Scientist: What catches my eye on this target is an exposed cysteine on a short helix, with a glutamate right beside it and more acids on the strands nearby. What are we working with?

Colleague: The target is a DUF2283 domain-containing protein from Methanobrevibacter, and the sequence may be one domain of it. The binder is an 88-residue minibinder. Whatever we call a structure or a binding effect here is a computer's prediction, not a measurement.

Target sequence: MSSGKPLIKNYDYECDALMLKYDGNYDYDYSLELSNDVIVDFDINGIPCAFEFLNASKLFGFDKSSLMNIKKINVSINVTSKLIELSTLIVVLVHNKSVSNRLRNSLANNVNLPELNLAFV

Starting binder sequence: NEEEEEKLFRRFWFKLYEIGKEYKDLISDDADEDDIEAFKDEIEDVLDEATEILGEDAADALLDRLYKVYKHSPKTSSKFLEVLEALR

Predicted starting complex, target first:
Amino acid sequence: MSSGKPLIKNYDYECDALMLKYDGNYDYDYSLELSNDVIVDFDINGIPCAFEFLNASKLFGFDKSSLMNIKKINVSINVTSKLIELSTLIVVLVHNKSVSNRLRNSLANNVNLPELNLAFV
Amino acid sequence: NEEEEEKLFRRFWFKLYEIGKEYKDLISDDADEDDIEAFKDEIEDVLDEATEILGEDAADALLDRLYKVYKHSPKTSSKFLEVLEALR
Repeated sequence: MSSGKPLIKNYDYECDALMLKYDGNYDYDYSLELSNDVIVDFDINGIPCAFEFLNASKLFGFDKSSLMNIKKINVSINVTSKLIELSTLIVVLVHNKSVSNRLRNSLANNVNLPELNLAFV
Repeated sequence: NEEEEEKLFRRFWFKLYEIGKEYKDLISDDADEDDIEAFKDEIEDVLDEATEILGEDAADALLDRLYKVYKHSPKTSSKFLEVLEALR
């Protein structure tokens, strides 16, 4: 079973920014701010290709040091005619124990994005 | 090198995004002229530094991204976008 499109993960400790992008080629076209500190990039075909989380420790409720030790990330994005929904699961290691949180963000679809349902891992 | 330039670009982007967050509610269609000027000055200061360190193409890309992020946001006033567009 396919689990999703591959991600490159980068956490910048000094900026507290988590950046996830498709681990392949894409032609960036534009960005949407889904909510404060949560930005999705789209390619020229309207396909999501990157996800930025600014102030990531605050968003996910983890210490910055924990975000240096990400075990797993799953991103799910669902676009309908009325709504853009993002769900981001992060699993980190804290003293060799897995701790997780899921962040959900949504925005009304006022930009005529194509309908889609994609997962990234 | 290219990795260091990518880090610097990202940090300039973060500075610009934080300024945008600071001002987006303040820069309404009836915003105070002094607040508009302060917003422009803060953005210009970051873009000037980015130009000096990374070059004008990088600064143009940063501003373009900032504009695109806010242009598609439903909370952003016409005045806020007008100010960003004037800097482009």

Scientist: So the cysteine is Cys15, next to Glu14. How does the starting binder sit there?

Colleague: Helix 1 does most of the work. Its Arg11 pairs with target Asp12 and Glu14, Phe14 lies against Leu54, and Tyr17 reaches Glu33 and Asp37. Helix 3 adds Arg65, which pairs with target Asp41 and Glu52, and Lys68, which bonds to the backbone of Asp29.

Scientist: Take the first design, R10Y. Arg10 is on binder helix 1 and rests against target Met19. What does tyrosine do there?

Colleague: The calculation strongly disfavors it, so the starting binder remains the running best. The variant has no trustworthy predicted placement, so its new contacts can't be read. Losing a positive charge near so many acids may contribute, but Arg10's one listed contact doesn't explain so large a drop.

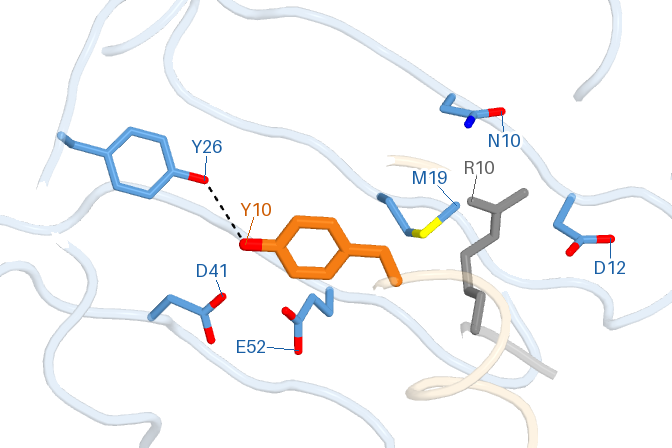
Close-up of R10Y, with the old side chain in gray, the new one in orange, and target residues including Met19, Asp12 and Glu52 in blue. In every panel, a dashed line is a polar contact in that particular model; some don't hold up in repeat predictions, and the text doesn't count them.

Scientist: The next design makes two changes to the starting binder, F14L and H72T. Phe14, on helix 1, packs against target Leu54. His72, on helix 3, packs against Leu32 and Val111.

Colleague: Together they are computed to be highly unfavorable, and the running best is unchanged. Again the predicted placement is too uncertain to give new contacts. Both replacements are smaller, so lost packing is a fair inference, though the pair can't say which change matters more.

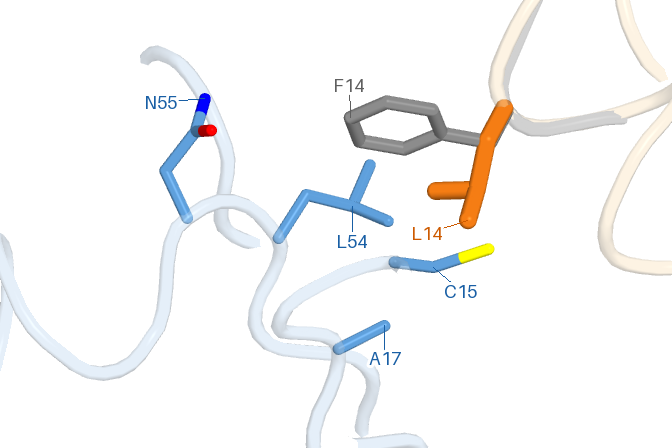
Close-up of F14L, the variant laid onto the earlier design's pose, near target Cys15, Ala17, Leu54 and Asn55.

Scientist: What about F14Y with R65K? Phe14 still covers Leu54, and Arg65 on helix 3 forms salt bridges with target Asp41 and Glu52.

Colleague: That pair is also strongly disfavored by the calculation, so we stay with the starting binder. No reliable pose emerges for either new side chain. Lysine keeps the positive charge, while tyrosine puts a polar group where phenylalanine had none. The tyrosine may therefore be the costlier change, but this design doesn't separate them.

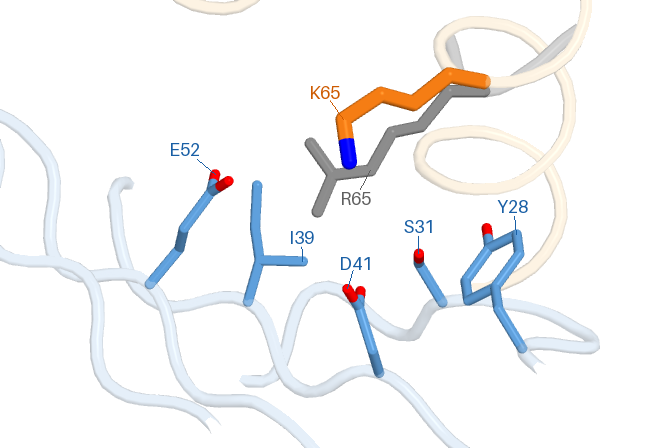
Close-up of R65K, the variant laid onto the earlier design's pose, near target Tyr28, Asp41 and Glu52.

Scientist: Now W13Q plus K75R. Trp13, on helix 1, hydrogen-bonds to target Glu52. Lys75, in the loop after helix 3, only grazes Asn36.

Colleague: This one is favored by the calculation, and it becomes the running best. Gln13 makes just slight contact with Glu52 in this model, and Arg75 holds nothing steadily. Elsewhere, Phe14 now packs on Asp12 and binder Lys21 on Asn36, while Tyr17 loses its contacts with Glu33. Glutamine is smaller and more polar than tryptophan, which may suit a spot facing an acid, but the two changes came together.

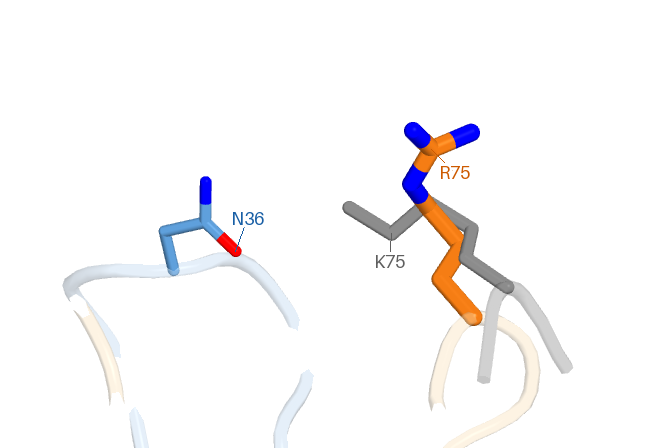
Close-up of K75R, with target Asn36 drawn.

Scientist: On that new background, consider E6N and S73E. Glu6, on helix 1, pairs with target Lys21. Ser73, in the loop after helix 3, hydrogen-bonds to target Glu33.

Colleague: The pair is computed to be strongly unfavorable, and the running best holds. Asn6 has no lasting contact with the target, and Glu73 sits close to Glu33, acid against acid. One change removes an attraction and the other adds a repulsion, so either could plausibly hurt. Their shares are unknown.

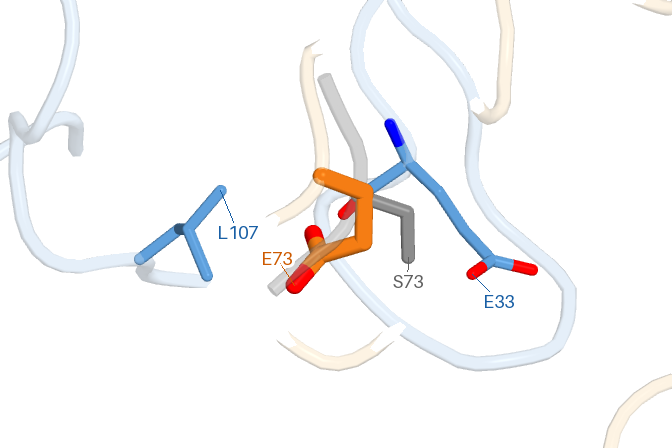
Close-up of S73E, with target Glu33 and Leu107 drawn.

Scientist: Then E18Q with R65Y. Glu18, on helix 1, makes only passing contact with target Leu54 and Asn55. Arg65 packs on Tyr28 and pairs with Asp41.

Colleague: Strongly disfavored, by the same calculation, so nothing is carried forward. Gln18 does pack on Leu54, and Tyr65 packs on Ser31 and Glu52 and hydrogen-bonds to Glu52. What disappears is the salt bridge to Asp41, along with Phe14's packing on Asp12 and Cys15. My inference is that a neutral side chain at position 65 is a poor match for two acids, though E18Q is mixed into the result.

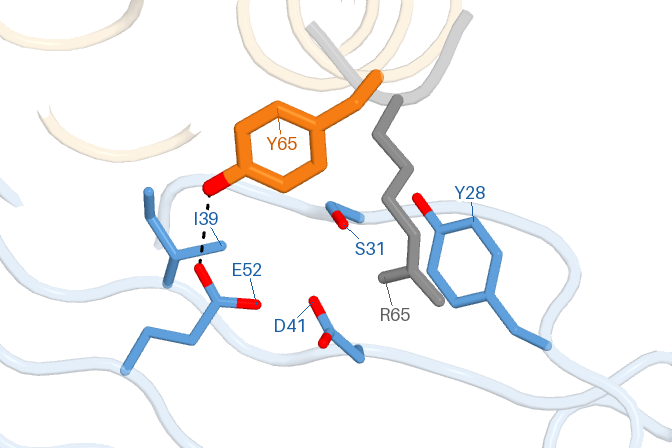
Close-up of R65Y, near target Tyr28, Asp41 and Glu52.

Scientist: How about K15Y and V69Y? Lys15, on helix 1, lightly touches target Cys15. Val69, on helix 3, packs on Ser31 and Ile39.

Colleague: The calculation disfavors this pair, less severely than the last, and the running best stays put. Tyr15 still only skims Glu14 and Cys15. Tyr69 keeps valine's contacts and adds packing and a hydrogen bond to Glu33. Even so, Phe14 loses Asp12 and binder Lys21 loses Asn36. Perhaps the larger side chains disturb helix 1's fit, but that is a guess.

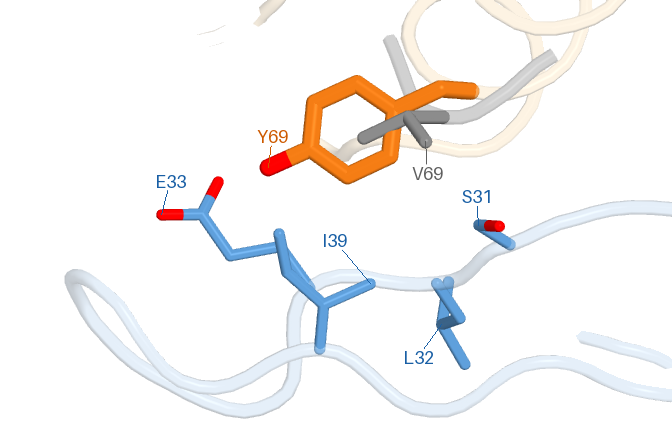
Close-up of V69Y, near target Ser31, Glu33 and Ile39.

Scientist: Here is a single change: R11H. Arg11, on helix 1, forms salt bridges with target Asp12 and Glu14, beside that cysteine.

Colleague: It is computed to be favorable, and R11H joins the running best. His11 hydrogen-bonds to Asp12 and packs on Glu14. On paper that looks like a step down from two salt bridges, so the contacts don't explain the gain. What the result does show is that this position doesn't need arginine's full charge or length.

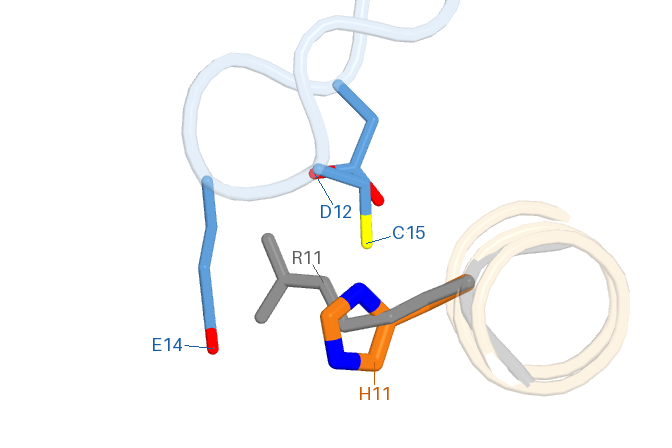
Close-up of R11H, near target Asp12, Glu14 and Cys15.

Scientist: Next, R75V in the loop after helix 3. In the current model Arg75 pairs with target Glu33 and also bonds to its backbone.

Colleague: The calculation is indifferent: the design comes out about level, and the running best is kept. Val75 has no steady contact, and the neighboring Ser73 loses its hydrogen bond to Glu33. An exposed loop arginine may gain little from its salt bridge, which would fit a contact that can vanish at no predicted cost.

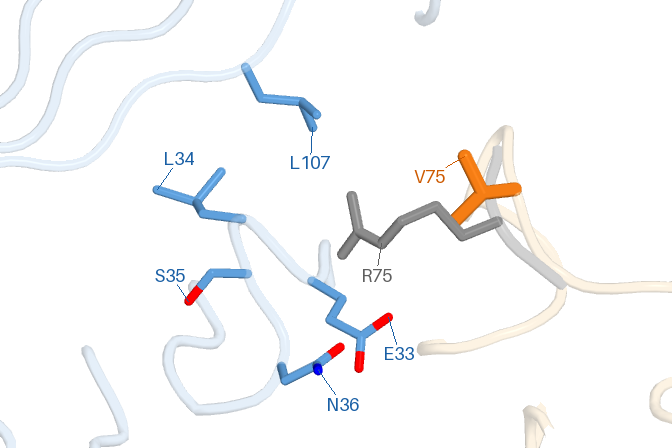
Close-up of R75V, near target Glu33 and Asn36.

Scientist: And E6V with K21R? Glu6 pairs with target Lys21. Binder Lys21, further along helix 1, packs on Asn36 and pairs with Asp37.

Colleague: That combination is computed to be unfavorable, so neither change is adopted. Arg21 keeps the Asp37 salt bridge and Asn36, and adds packing on Asp37 and Leu54. Val6 makes no steady contact, so the attraction to target Lys21 is gone. That points suspicion at E6V, without proving it.

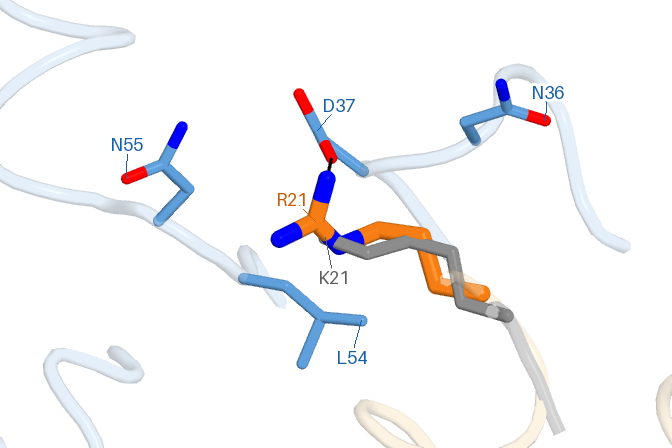
Close-up of K21R on the binder, near target Asn36, Asp37 and Leu54.

Scientist: Position 6 again, this time E6I together with R65Q. Glu6 still pairs with target Lys21, and Arg65 still packs on Tyr28 and pairs with Asp41.

Colleague: Disfavored by the calculation, and the running best survives. Ile6 finds no steady partner. Gln65 keeps Tyr28 but not the salt bridge to Asp41, and Arg10 loses one to Glu52. Both changes remove a charge that had an opposite partner, which is a likely reason for the loss, with the split between them unresolved.

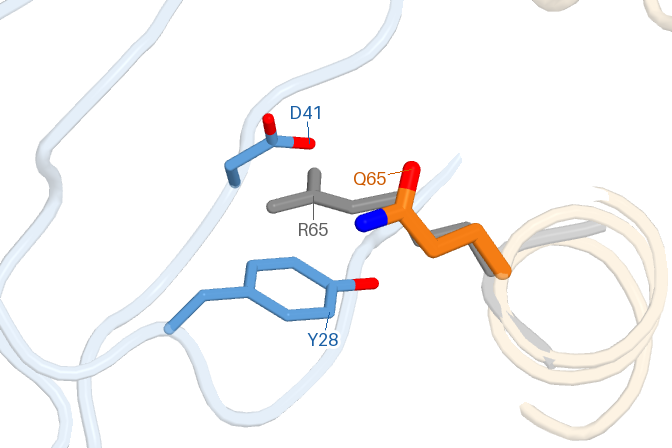
Close-up of R65Q, near target Tyr28 and Asp41.

Scientist: What if H11R puts the arginine back, alongside K21M? His11 bonds to target Asp12 and packs on Glu14, while binder Lys21 packs on Asn36 and pairs with Asp37.

Colleague: The pair is strongly disfavored by the calculation, and the running best keeps His11 and Lys21. Arg11 recovers its salt bridges with Asp12 and Glu14. Met21 packs on Leu54 but can't pair with Asp37. Undoing R11H should cost something by itself, given the earlier result. Losing the charge at position 21 probably adds to it.

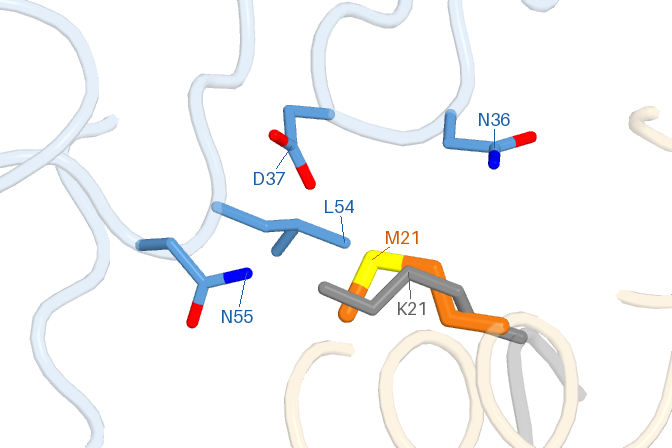
Close-up of K21M on the binder, near target Asn36, Asp37 and Leu54.

Scientist: R65K returns, now with V83I. Arg65 packs on target Tyr28 and pairs with Asp41. Val83 is on helix 4 and has no steady contact with the target.

Colleague: This time the pair is computed to be favorable, and it becomes the running best. Lys65 keeps Tyr28 and pairs with both Asp41 and Glu52. Ile83 still doesn't touch the target. Tyr17 gains packing and a hydrogen bond at Glu52, while Arg10 loses its salt bridge there. Lysine's kept charge fits the result, but V83I could contribute through the binder's own fold.

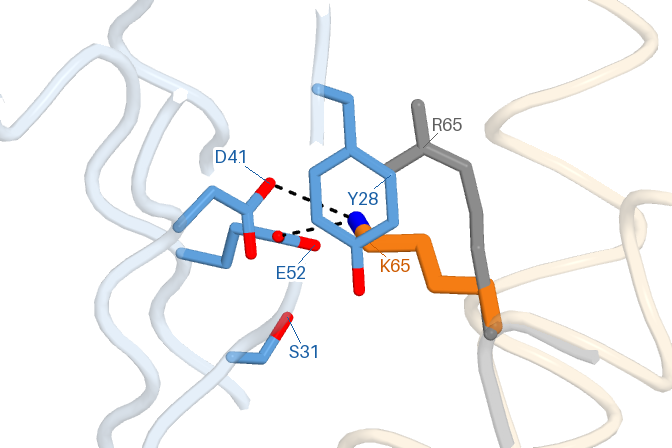
Close-up of R65K, near target Tyr28, Asp41 and Glu52.

Scientist: Consider K24R alone. Lys24, toward the end of helix 1, pairs with target Glu33 and hydrogen-bonds to Asn36.

Colleague: No real difference, according to the calculation, so the running best keeps its lysine. Arg24 makes the same salt bridge and the same hydrogen bond. Lys68 loses its packing on Tyr28, at no visible cost. The likely reading is that either positive side chain serves here.

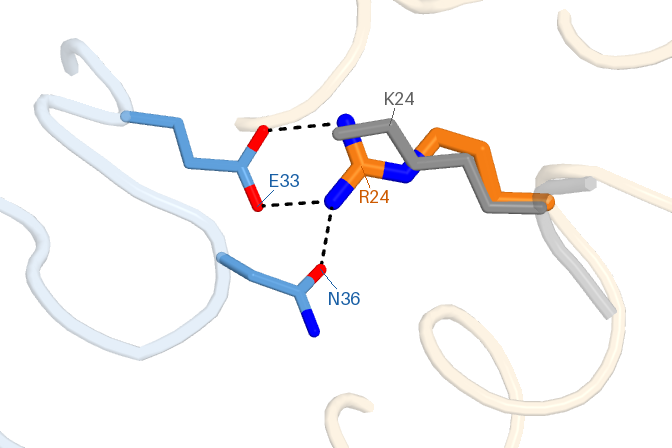
Close-up of K24R, near target Glu33 and Asn36.

Scientist: Now K65A. Lys65 packs on target Tyr28 and forms salt bridges with Asp41 and Glu52.

Colleague: Alanine is computed to be strongly unfavorable, and Lys65 stays in the running best. Ala65 has only faint contact with Tyr28, and Gln13 loses its hydrogen bond to Glu52. Since this is a single change, the loss belongs to position 65. The short, uncharged side chain can't replace those salt bridges, which is the probable reason.

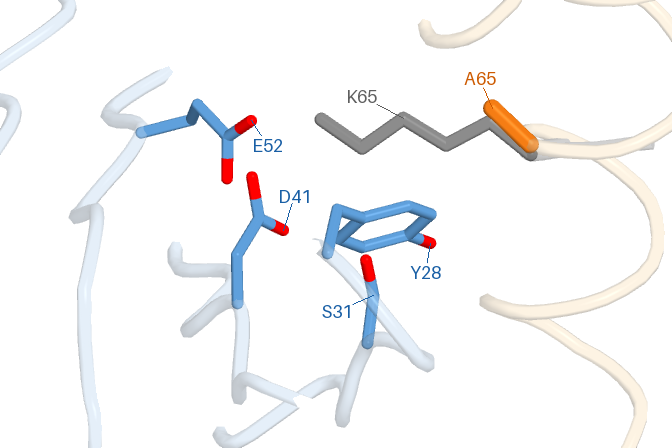
Close-up of K65A, near target Tyr28, Asp41 and Glu52.

Scientist: Then Q13I, also alone. Gln13 hydrogen-bonds to target Glu52 from helix 1.

Colleague: The calculation strongly disfavors it, leaving the running best with glutamine. There is no dependable pose to read contacts from. Isoleucine can't hydrogen-bond through its side chain, so a greasy group facing an acid is the simplest inference.

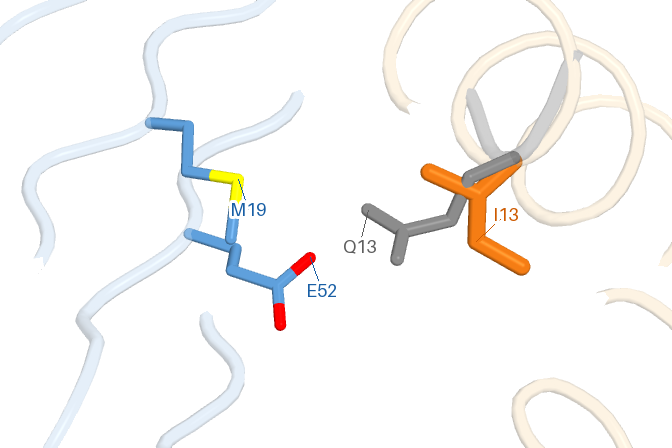
Close-up of Q13I, the variant laid onto the earlier design's pose, near target Met19 and Glu52.

Scientist: And K68H, on helix 3? Lys68 packs on target Tyr28 and Tyr30 and hydrogen-bonds to the backbone of Asp29.

Colleague: Strongly unfavorable, as computed, so Lys68 remains. His68 makes only weak contact with Tyr28, Asp29 and Ser31, and Tyr17 loses its packing on Glu52. Histidine is shorter than lysine and usually carries less positive charge, which probably explains the lost hold.

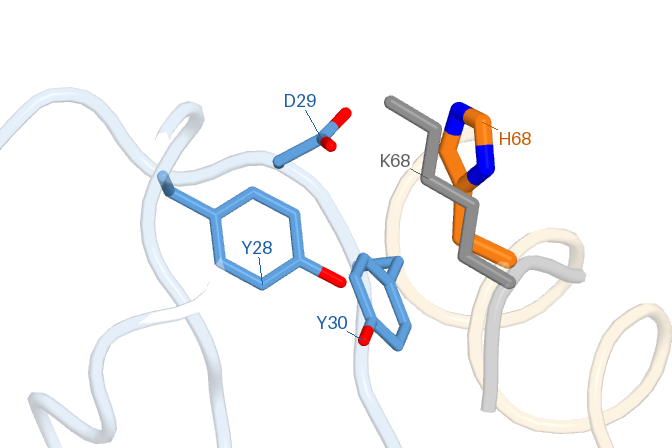
Close-up of K68H, near target Tyr28, Asp29 and Tyr30.

Scientist: Which design ends up best?

Colleague: The one carrying W13Q, K75R, R11H, R65K and V83I. It is favored over the starting binder by a large computed margin, and its interface is predicted with confidence.

Final binder sequence: NEEEEEKLFRHFQFKLYEIGKEYKDLISDDADEDDIEAFKDEIEDVLDEATEILGEDAADALLDKLYKVYKHSPRTSSKFLEILEALR

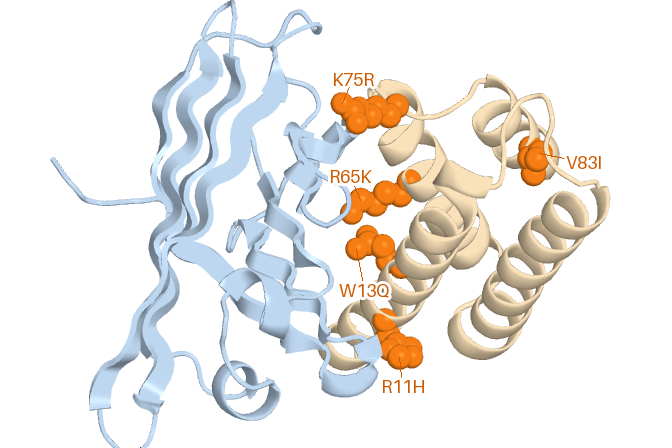
The whole final complex, with the target in pale blue, the binder in pale orange, and the side chains that differ from the start as orange spheres.

Scientist: So what does this target want from a binder?

Colleague: Mostly positive charge, placed to meet its acids. The clearest case is position 65, facing Asp41 and Glu52. Alanine alone is strongly disfavored, tyrosine and glutamine fail in pairs, and lysine sits in the best design. Position 68 also favors lysine, over Tyr28, Tyr30 and Asp29. At position 24, lysine and arginine are equally acceptable against Glu33. Binder Lys21 facing Asp37 looks worth keeping, though it was only changed alongside other residues.

Scientist: And where charge isn't the answer?

Colleague: Position 13 favors a polar glutamine near Glu52 over isoleucine. Position 11 favors histidine over arginine beside Asp12 and Glu14, for reasons the contacts don't reveal. Position 10 favors arginine over tyrosine. Phe14 fills the patch around Cys15, Ala17, Met19 and Leu54, and both designs that replace it do badly, though each carries a second change.

Scientist: What should a designer avoid?

Colleague: The predictions argue against uncharged side chains at position 65 and greasy ones at position 13. They also give reason for caution about adding an acid near Glu33 or removing Glu6, which pairs with target Lys21, although those changes were never tested alone. The loop at position 75 is more forgiving. And an extra contact isn't enough: V69Y gained a hydrogen bond in a design that still came out worse.